The target is an Xre family DNA-binding transcriptional regulator from Actinomycetes, or possibly one domain of it: MVELDYVWHLREIMAERGMFSTAELRPLLAARGVDLSPSQVYRLVVDKPERLSLRTLMALLDILGCAMHDLIEPLPARTVGE

The starting design is a 72-residue helical minibinder: MSEEQREFIERMEEFLRELRRNLRRLRETYREGEESGASEEEKSAVYNMMMNIEEWIREAEEILREERERAQ

Co-folded model of the target and the binder:
């Protein structure tokens, strides 16, 4: 089955780090200068972001200790065709 | 100018290379979806992330430019 998409791994990575609540993420973002409302943080975790600032992205990578390709994975249509 | 400043620049340069790499991959995904008749919803999600990455590249380039100028 072919799917046009990318995978937003935030929730999976949070779970791997023992972070099971979106409420745990908010203060960590605030500590790095990223002030999001509780609803904005919830949506960031459970949905693909429509708009995501670089500051927020860098904060997430720092909090999670991961690289961008761990968080955002383009579905590999190119590799499938090979 | 400090070692901390130089390390920041190096990390941002590496991050910028990763951003560009991911943008290329997403553009390929988008193009293939158009050829395969992907739904408007599927194409829109990929397109939005491409726009985010393009903006991040511009922001990272500006941060690097400003930091390099401060080091002078």
């Amino acid at each position: 089955m072919v799917e046009l998409d990318y995978v937003w791994h935030l929730r999976e990575i949070m779970a791997e780090r023992g972070m099971f609540s979106t409420a745990e993420l908010r203060p960590l973002l605030a500590a790095r200068g990223v002030d999001l409302s509780p609803s904005q943080v919830y949506r960031l975790v459970v949905d693909k972001p429509e708009r995501l600032s670089l500051r927020t992205l860098m904060a997430l990578l720092d909090i999670l200790g991961c690289a961008m390709h761990d968080l955002i994975e383009p579905l590999p249509a190119r590799t499938v065709g090979e | 100018m400090s070692e901390e400043q130089r390390e920041f620049i190096e990390r941002m340069e590496e991050f910028l290379r990763e951003l560009r790499r991911n943008l290329r991959r997403l553009r390929e995904t988008y193009r293939e979806g158009e050829e395969s008749g992907a739904s408007e919803e599927e194409k829109s999600a990929v397109y939005n992330m491409m726009m985010n990455i393009e903006e991040w590249i511009r922001e990272a380039e500006e941060i690097l430019r400003e930091e390099r100028e401060r080091a002078q």

The site on the target is largely nonpolar. Helices contribute Leu54, Leu57, Met58, Leu61 and Met68, while strands and loops supply the N-terminal stretch from Val2 to Tyr6, Arg51 to Ser53, Ile72, and Pro74 to Ala77. All structures and outcomes described here are predictions from a model, and none has been checked by experiment.

Each variant is made from, and compared with, the best design so far, called the reference. The first reference is the starting design, which the model cannot place on the target with confidence.

The substitution S2T leaves predicted binding essentially unchanged. It adds a methyl group in a loop at the binder's N-terminus, and the model finds no reliable binding mode with either serine or threonine. The starting design remains the reference.

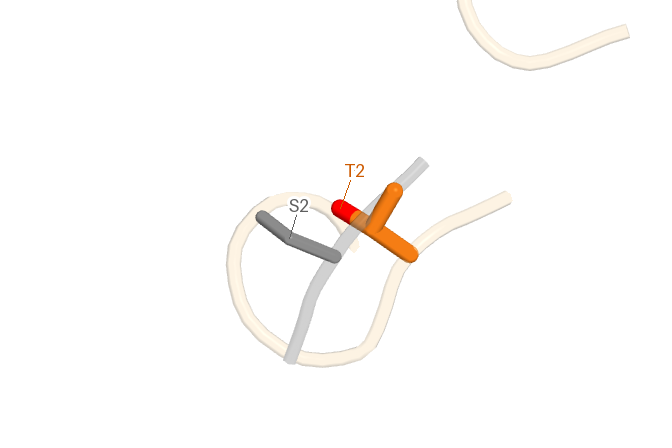
S2T is shown with the old binder laid onto the new pose and no target residue close enough to draw; in the close-ups, old side chains are gray, new ones orange and target residues blue. These views use one predicted model apiece and draw its polar contacts as dashes; a bond that most other predictions lack is treated as absent in the text.

E42S, in the binder's second helix, is predicted to boost binding greatly. A defined complex now appears, in which Ser42 lies against the target's Glu3 and Leu4 and hydrogen-bonds to the Leu4 backbone. A small polar side chain probably lets the helix approach this stretch closely, whereas glutamate is longer and would bring a negative charge near Glu3. This variant becomes the reference.

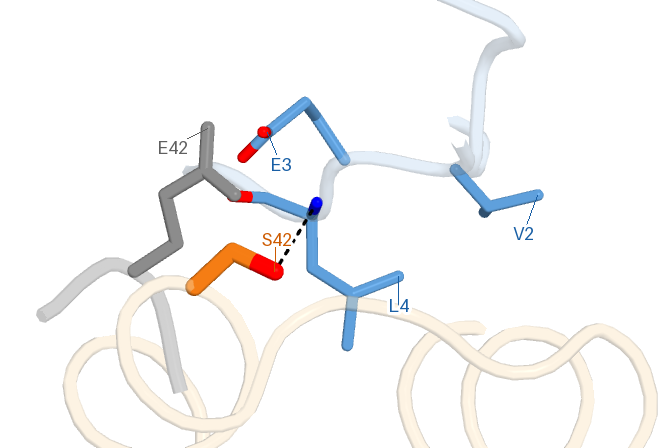
E42S is shown with the target's Val2, Glu3 and Leu4.

With E18A, in the first helix, the design is more likely to bind, by the model. Glu18 rested against the target's Met68 and hydrogen-bonded to its backbone, while alanine only grazes that residue. The lost contacts do not explain the gain, although removing a charge beside a nonpolar side chain may help. Ala18 is carried forward.

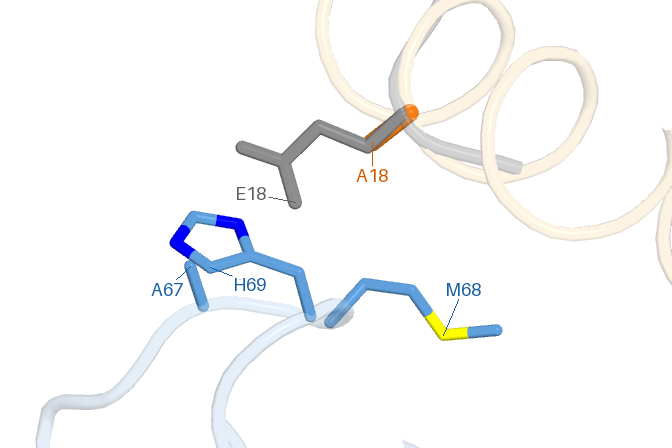
E18A is shown with the target's Ala67, Met68 and His69.

F15I makes little difference to predicted binding. The ring of Phe15 lies on the target's Leu54, Leu57, Met58 and Leu61, and the smaller isoleucine reaches only Met58. Elsewhere, the binder's Met12 gains contact with Met58, and its Asn22 loses contact with Met68. The patch seems to tolerate a smaller hydrophobic residue, but the reference keeps phenylalanine.

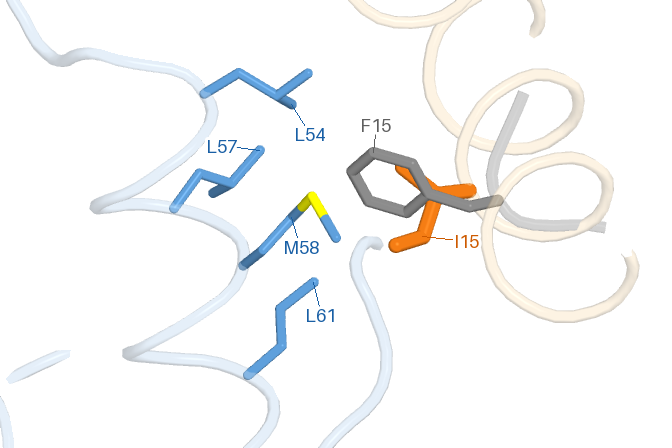
F15I is shown with the target's Leu54, Leu57, Met58 and Leu61.

F15W is predicted to diminish binding sharply, and the model no longer settles on a complex. Tryptophan is also hydrophobic, but its fused rings may be too large for the space that accepts phenylalanine or isoleucine. Phe15 stays.

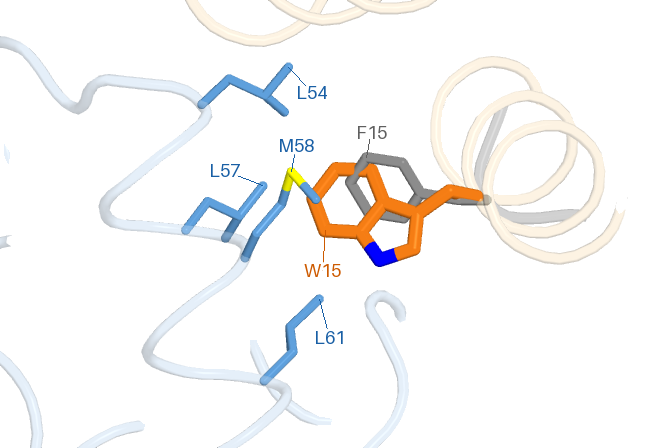
F15W is shown with the target's Leu54, Leu57, Met58 and Leu61.

By the model, S42N makes the design less likely to bind. Asparagine keeps the hydrogen bond to the target's Leu4 backbone, but lies against Leu4 and Asp5 instead of Glu3 and Leu4. The binder's Tyr30 gains contact with Leu4, while its Ala38 loses the target's Val2 and its Asn48 loses a hydrogen bond to the target's Glu50 backbone. The larger side chain appears to shift the fit, and serine is retained.

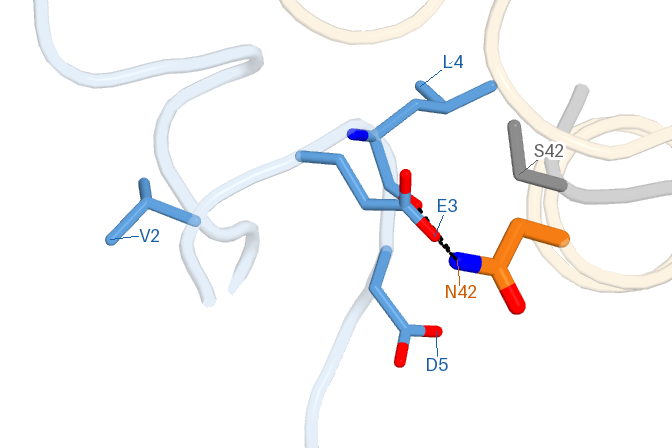
S42N is shown with the target's Val2, Glu3, Leu4 and Asp5.

The double substitution A38E+N48L is predicted to diminish binding severely, leaving no dependable placement of the binder. In the reference, Ala38 sits in the loop between the helices and touches the target's Val2 and Leu4, while Asn48 hydrogen-bonds to the backbone of the target's Pro49 and Glu50. Glutamate brings bulk and charge to a nonpolar contact, and the leucine side chain cannot form hydrogen bonds. Either could be responsible, and neither is kept.

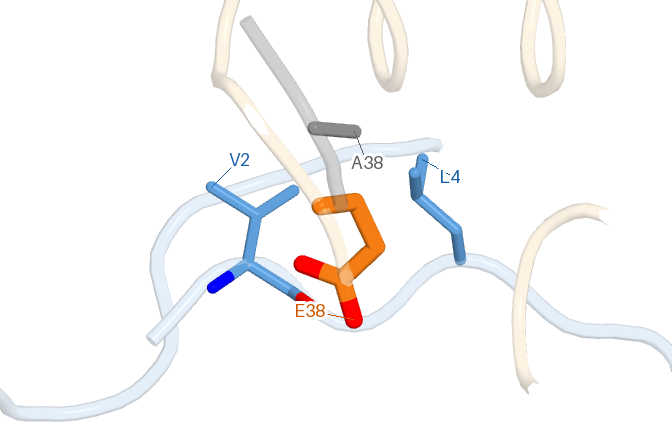
A38E is shown with the target's Val2 and Leu4.

The S42L variant is far less likely to bind, by the model, and its position on the target becomes uncertain. Leucine might seem a natural partner for the target's Leu4, but it lacks serine's hydroxyl for bonding to the backbone and probably crowds a close approach. The reference is unchanged.

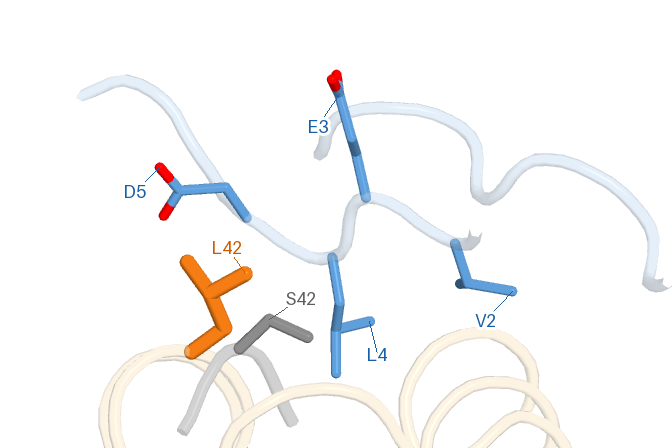
S42L is shown with the target's Val2, Glu3, Leu4 and Asp5.

Predicted binding is about the same after E59M. Both side chains extend from the binder's second helix to lie against the target's Leu54. The methylene groups of glutamate may already supply the nonpolar contact that methionine offers. Glu59 remains.

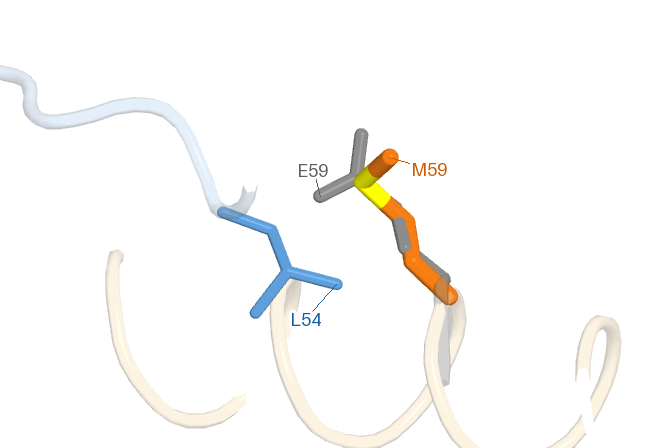
E59M is shown with the target's Leu54.

For A38W, the model predicts greatly diminished binding and cannot fix the binder in place. Alanine's methyl group fits against the target's Val2 and Leu4, where an indole ring probably has no room. A shortage of space would also be consistent with the A38E+N48L result. Ala38 is retained.

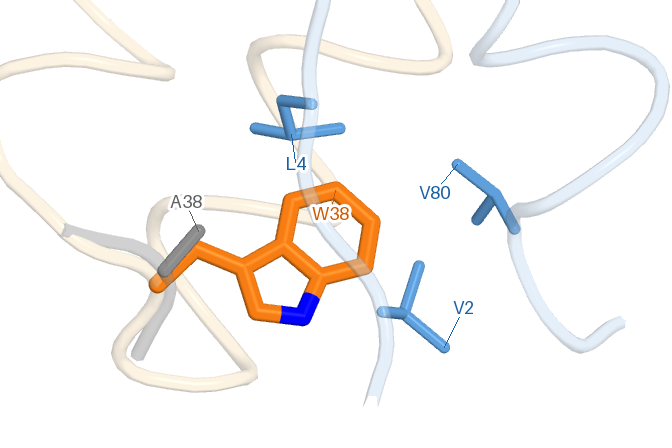
A38W is shown with the target's Val2, Leu4 and Val80.

T29V is predicted to boost binding. Thr29, in the first helix, touched the target's Leu4 and hydrogen-bonded to the backbone of its Leu75. Valine has nearly the same shape, with a methyl in place of the hydroxyl, and keeps only the Leu4 contact. A fully nonpolar neighbor for Leu4 appears to be worth more than the hydrogen bond. Val29 joins the reference.

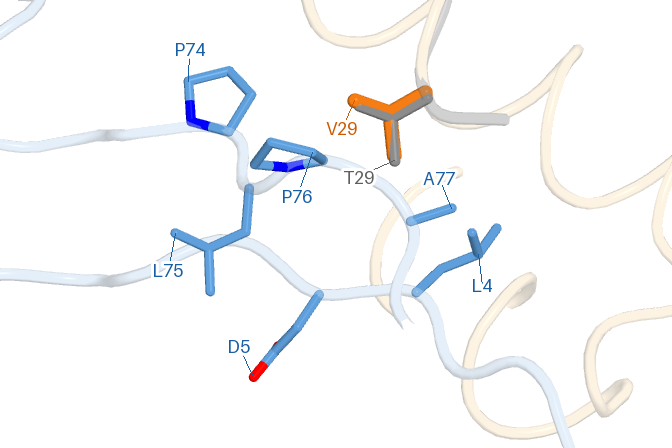
T29V is shown with the target's Leu4, Asp5 and Pro74 to Ala77.

M51E has no appreciable effect on predicted binding. Neither methionine nor glutamate at this position in the second helix makes lasting contact with the target, which likely explains why a new charge matters so little. The substitution is not adopted.

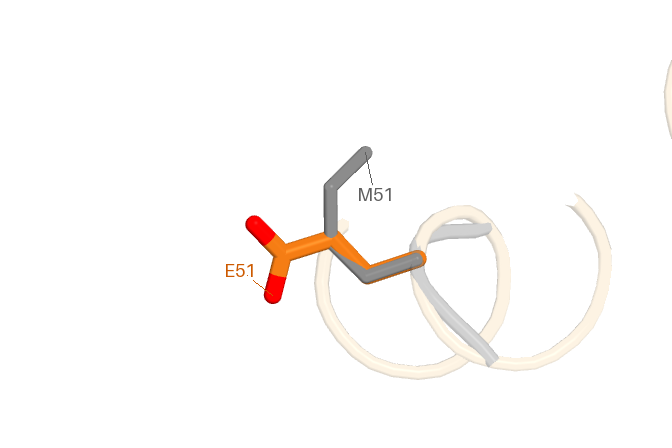
M51E is shown with no target residue near enough to draw.

The model rates the N22L variant as more likely to bind. Asn22, in the first helix, touched the target's Met68 and hydrogen-bonded to the backbone of its Ile72. Leucine gives up that bond and spreads across Met68, Ile72 and Pro74. As at position 29, covering nonpolar surface seems to outweigh a hydrogen bond. This variant is the new reference.

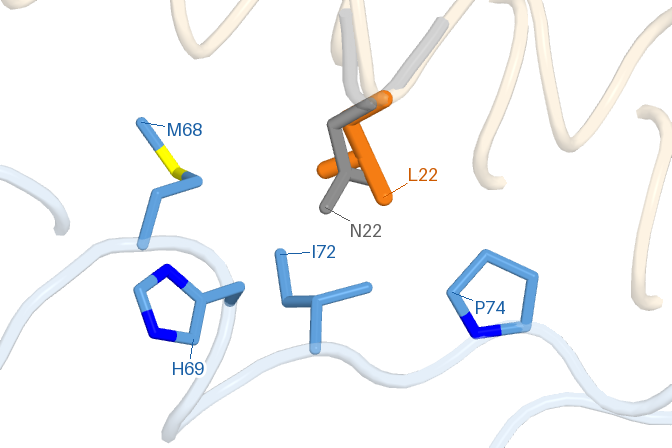
N22L is shown with the target's Met68, His69, Ile72 and Pro74.

Together, K43Q+E59D are predicted to diminish binding steeply, and no well-defined complex remains. The binder's Lys43 lay against the target's Leu4, and its Glu59 against Leu54. Both replacements are shorter and may offer less nonpolar surface to these leucines, and glutamine also removes a positive charge near the target's acidic N-terminal stretch. Their effects cannot be separated, and both are discarded.

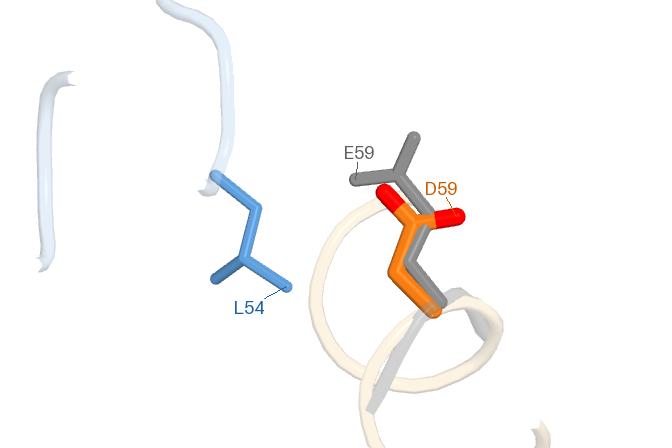
E59D is shown with the target's Leu54, the variant being laid onto the earlier design's pose.

S42G leaves the design less likely to bind, by the model. In the current reference, Ser42 hydrogen-bonds to the target's Glu3 as well as to the Leu4 backbone. Glycine makes neither bond and only brushes Leu4, and the backbone hydrogen bond between the binder's Ser39 and the target's Val2 also disappears. Small size alone is apparently insufficient, and glycine may also loosen the helix. Serine stays.

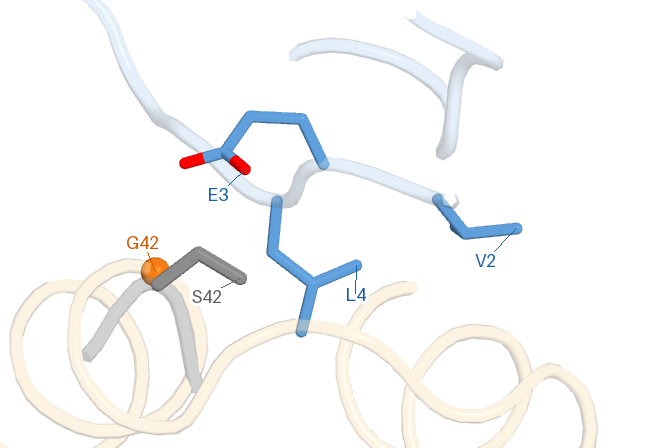
S42G is shown with the target's Val2, Glu3 and Leu4.

L22N+S42V is predicted to diminish binding drastically, with the binder no longer reliably placed. It removes both the leucine that covers the target's Met68, Ile72 and Pro74 and the serine that bonds to Glu3 and Leu4. The earlier T29V reference formed a complex with Asn22 and differs from this variant only at position 42, so the loss of the complex points to valine, which is branched and has no hydroxyl. Neither substitution is kept.

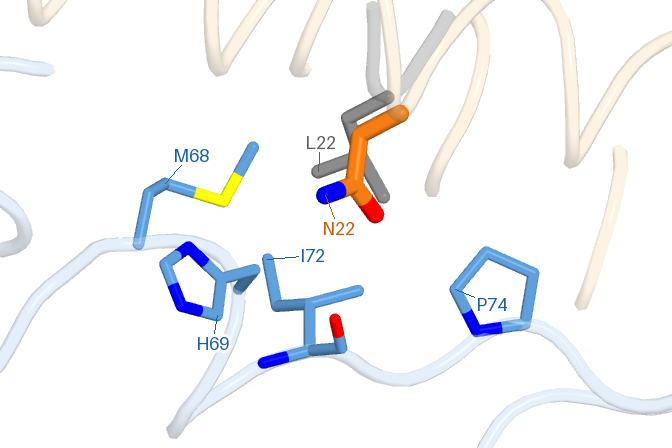
L22N is shown with the target's Met68, His69, Ile72 and Pro74.

The pair L19A+M49L is predicted to boost binding. Ala19 keeps the contact that Leu19 made with the target's Met68, and the neighboring Ala18 now rests there too. Leu49 touches only the target's Tyr6, whereas Met49 also reached its Pro49 and Ile72. The binder's Glu55 gains a salt bridge to the target's Arg51, while its Val46 loses contact with the target's Asp5 and its Asn48 loses the bonds to the Pro49 and Glu50 backbone. The helices may have settled differently, but neither substitution can be credited alone. Both enter the reference.

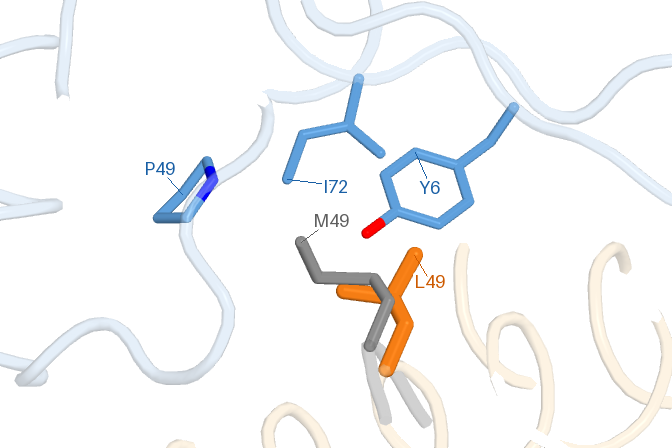
M49L is shown with the target's Tyr6, Pro49 and Ile72.

After L49T, the design is less likely to bind, by the model. Threonine still touches the target's Tyr6 and even adds a hydrogen bond to it. That bond apparently does not compensate for the nonpolar bulk that leucine, like methionine before it, sets against the ring. Leu49 is retained.

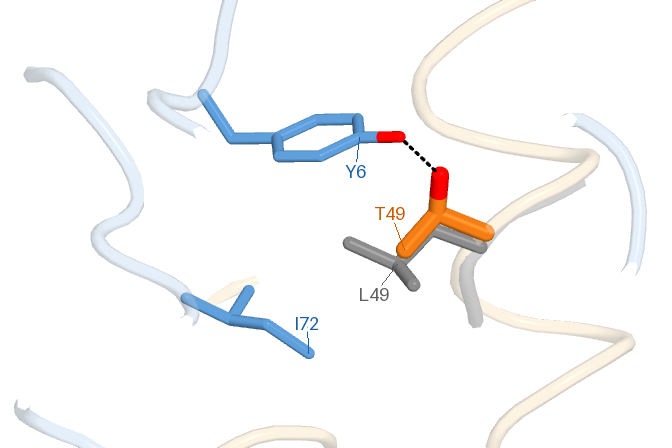
L49T is shown with the target's Tyr6 and Ile72.

The charge reversal E32K scarcely alters predicted binding. Glu32, in the first helix, makes only glancing contact with the target's Ala77, and lysine makes no persistent contact. The position seems too peripheral for its charge to matter, and the reference stands.

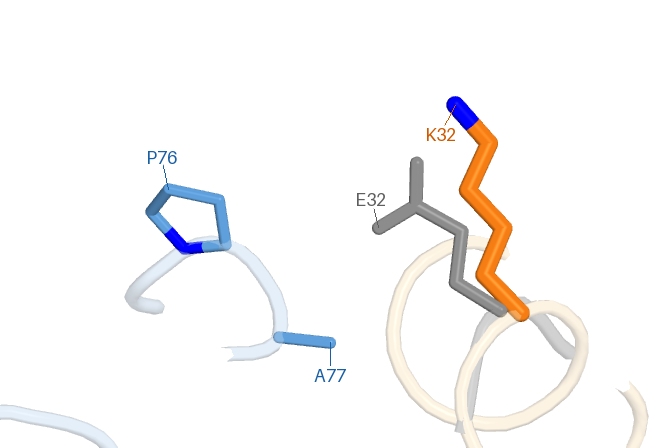
E32K is shown with the target's Pro76 and Ala77.

The best design overall carries E18A+L19A+N22L+T29V+E42S+M49L. The model places it on the target with confidence and finds it far more likely to bind than the starting design.

Its sequence is: MSEEQREFIERMEEFLRAARRLLRRLREVYREGEESGASEESKSAVYNLMMNIEEWIREAEEILREERERAQ

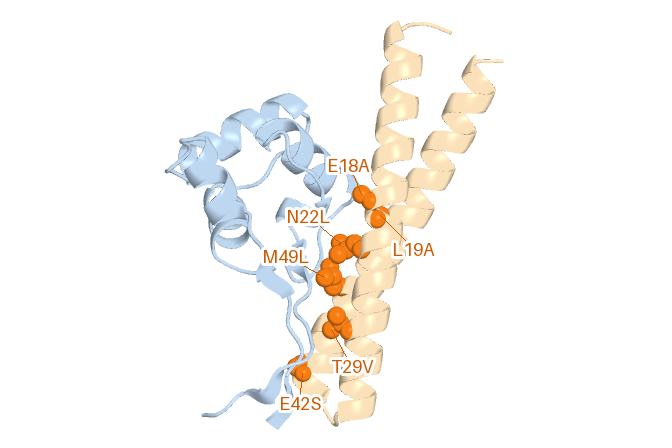
The final complex is shown with the target in pale blue, the binder in pale orange and the side chains that differ from the start as orange spheres.

For this target, the predictions favor a broad nonpolar face together with a close polar fit to the N-terminal stretch. That fit calls for serine at binder position 42, small and able to hydrogen-bond to the target's Glu3 and Leu4, supported by Ser39 bonding to the target's Val2 backbone and a compact Ala38. Along the binder's first helix, the model favors phenylalanine or isoleucine at 15 for the patch around the target's Met58, alanine at 18 beside Met68, leucine at 22 across Met68, Ile72 and Pro74, and valine at 29 against Leu4.

In the second helix, leucine at 49 suits the target's Tyr6, and glutamate or methionine at 59 suits its Leu54. The binder's Trp56 covers the target's Leu52, Leu54, Leu57 and Ile72, and its Glu55 pairs with Arg51, although neither was varied. Binder positions 32 and 51 tolerate a change in charge. The predictions argue against tryptophan at 15 or 38, against glycine or larger residues in place of Ser42, and against giving up nonpolar side chains at 22, 29 or 49 for the sake of a hydrogen bond.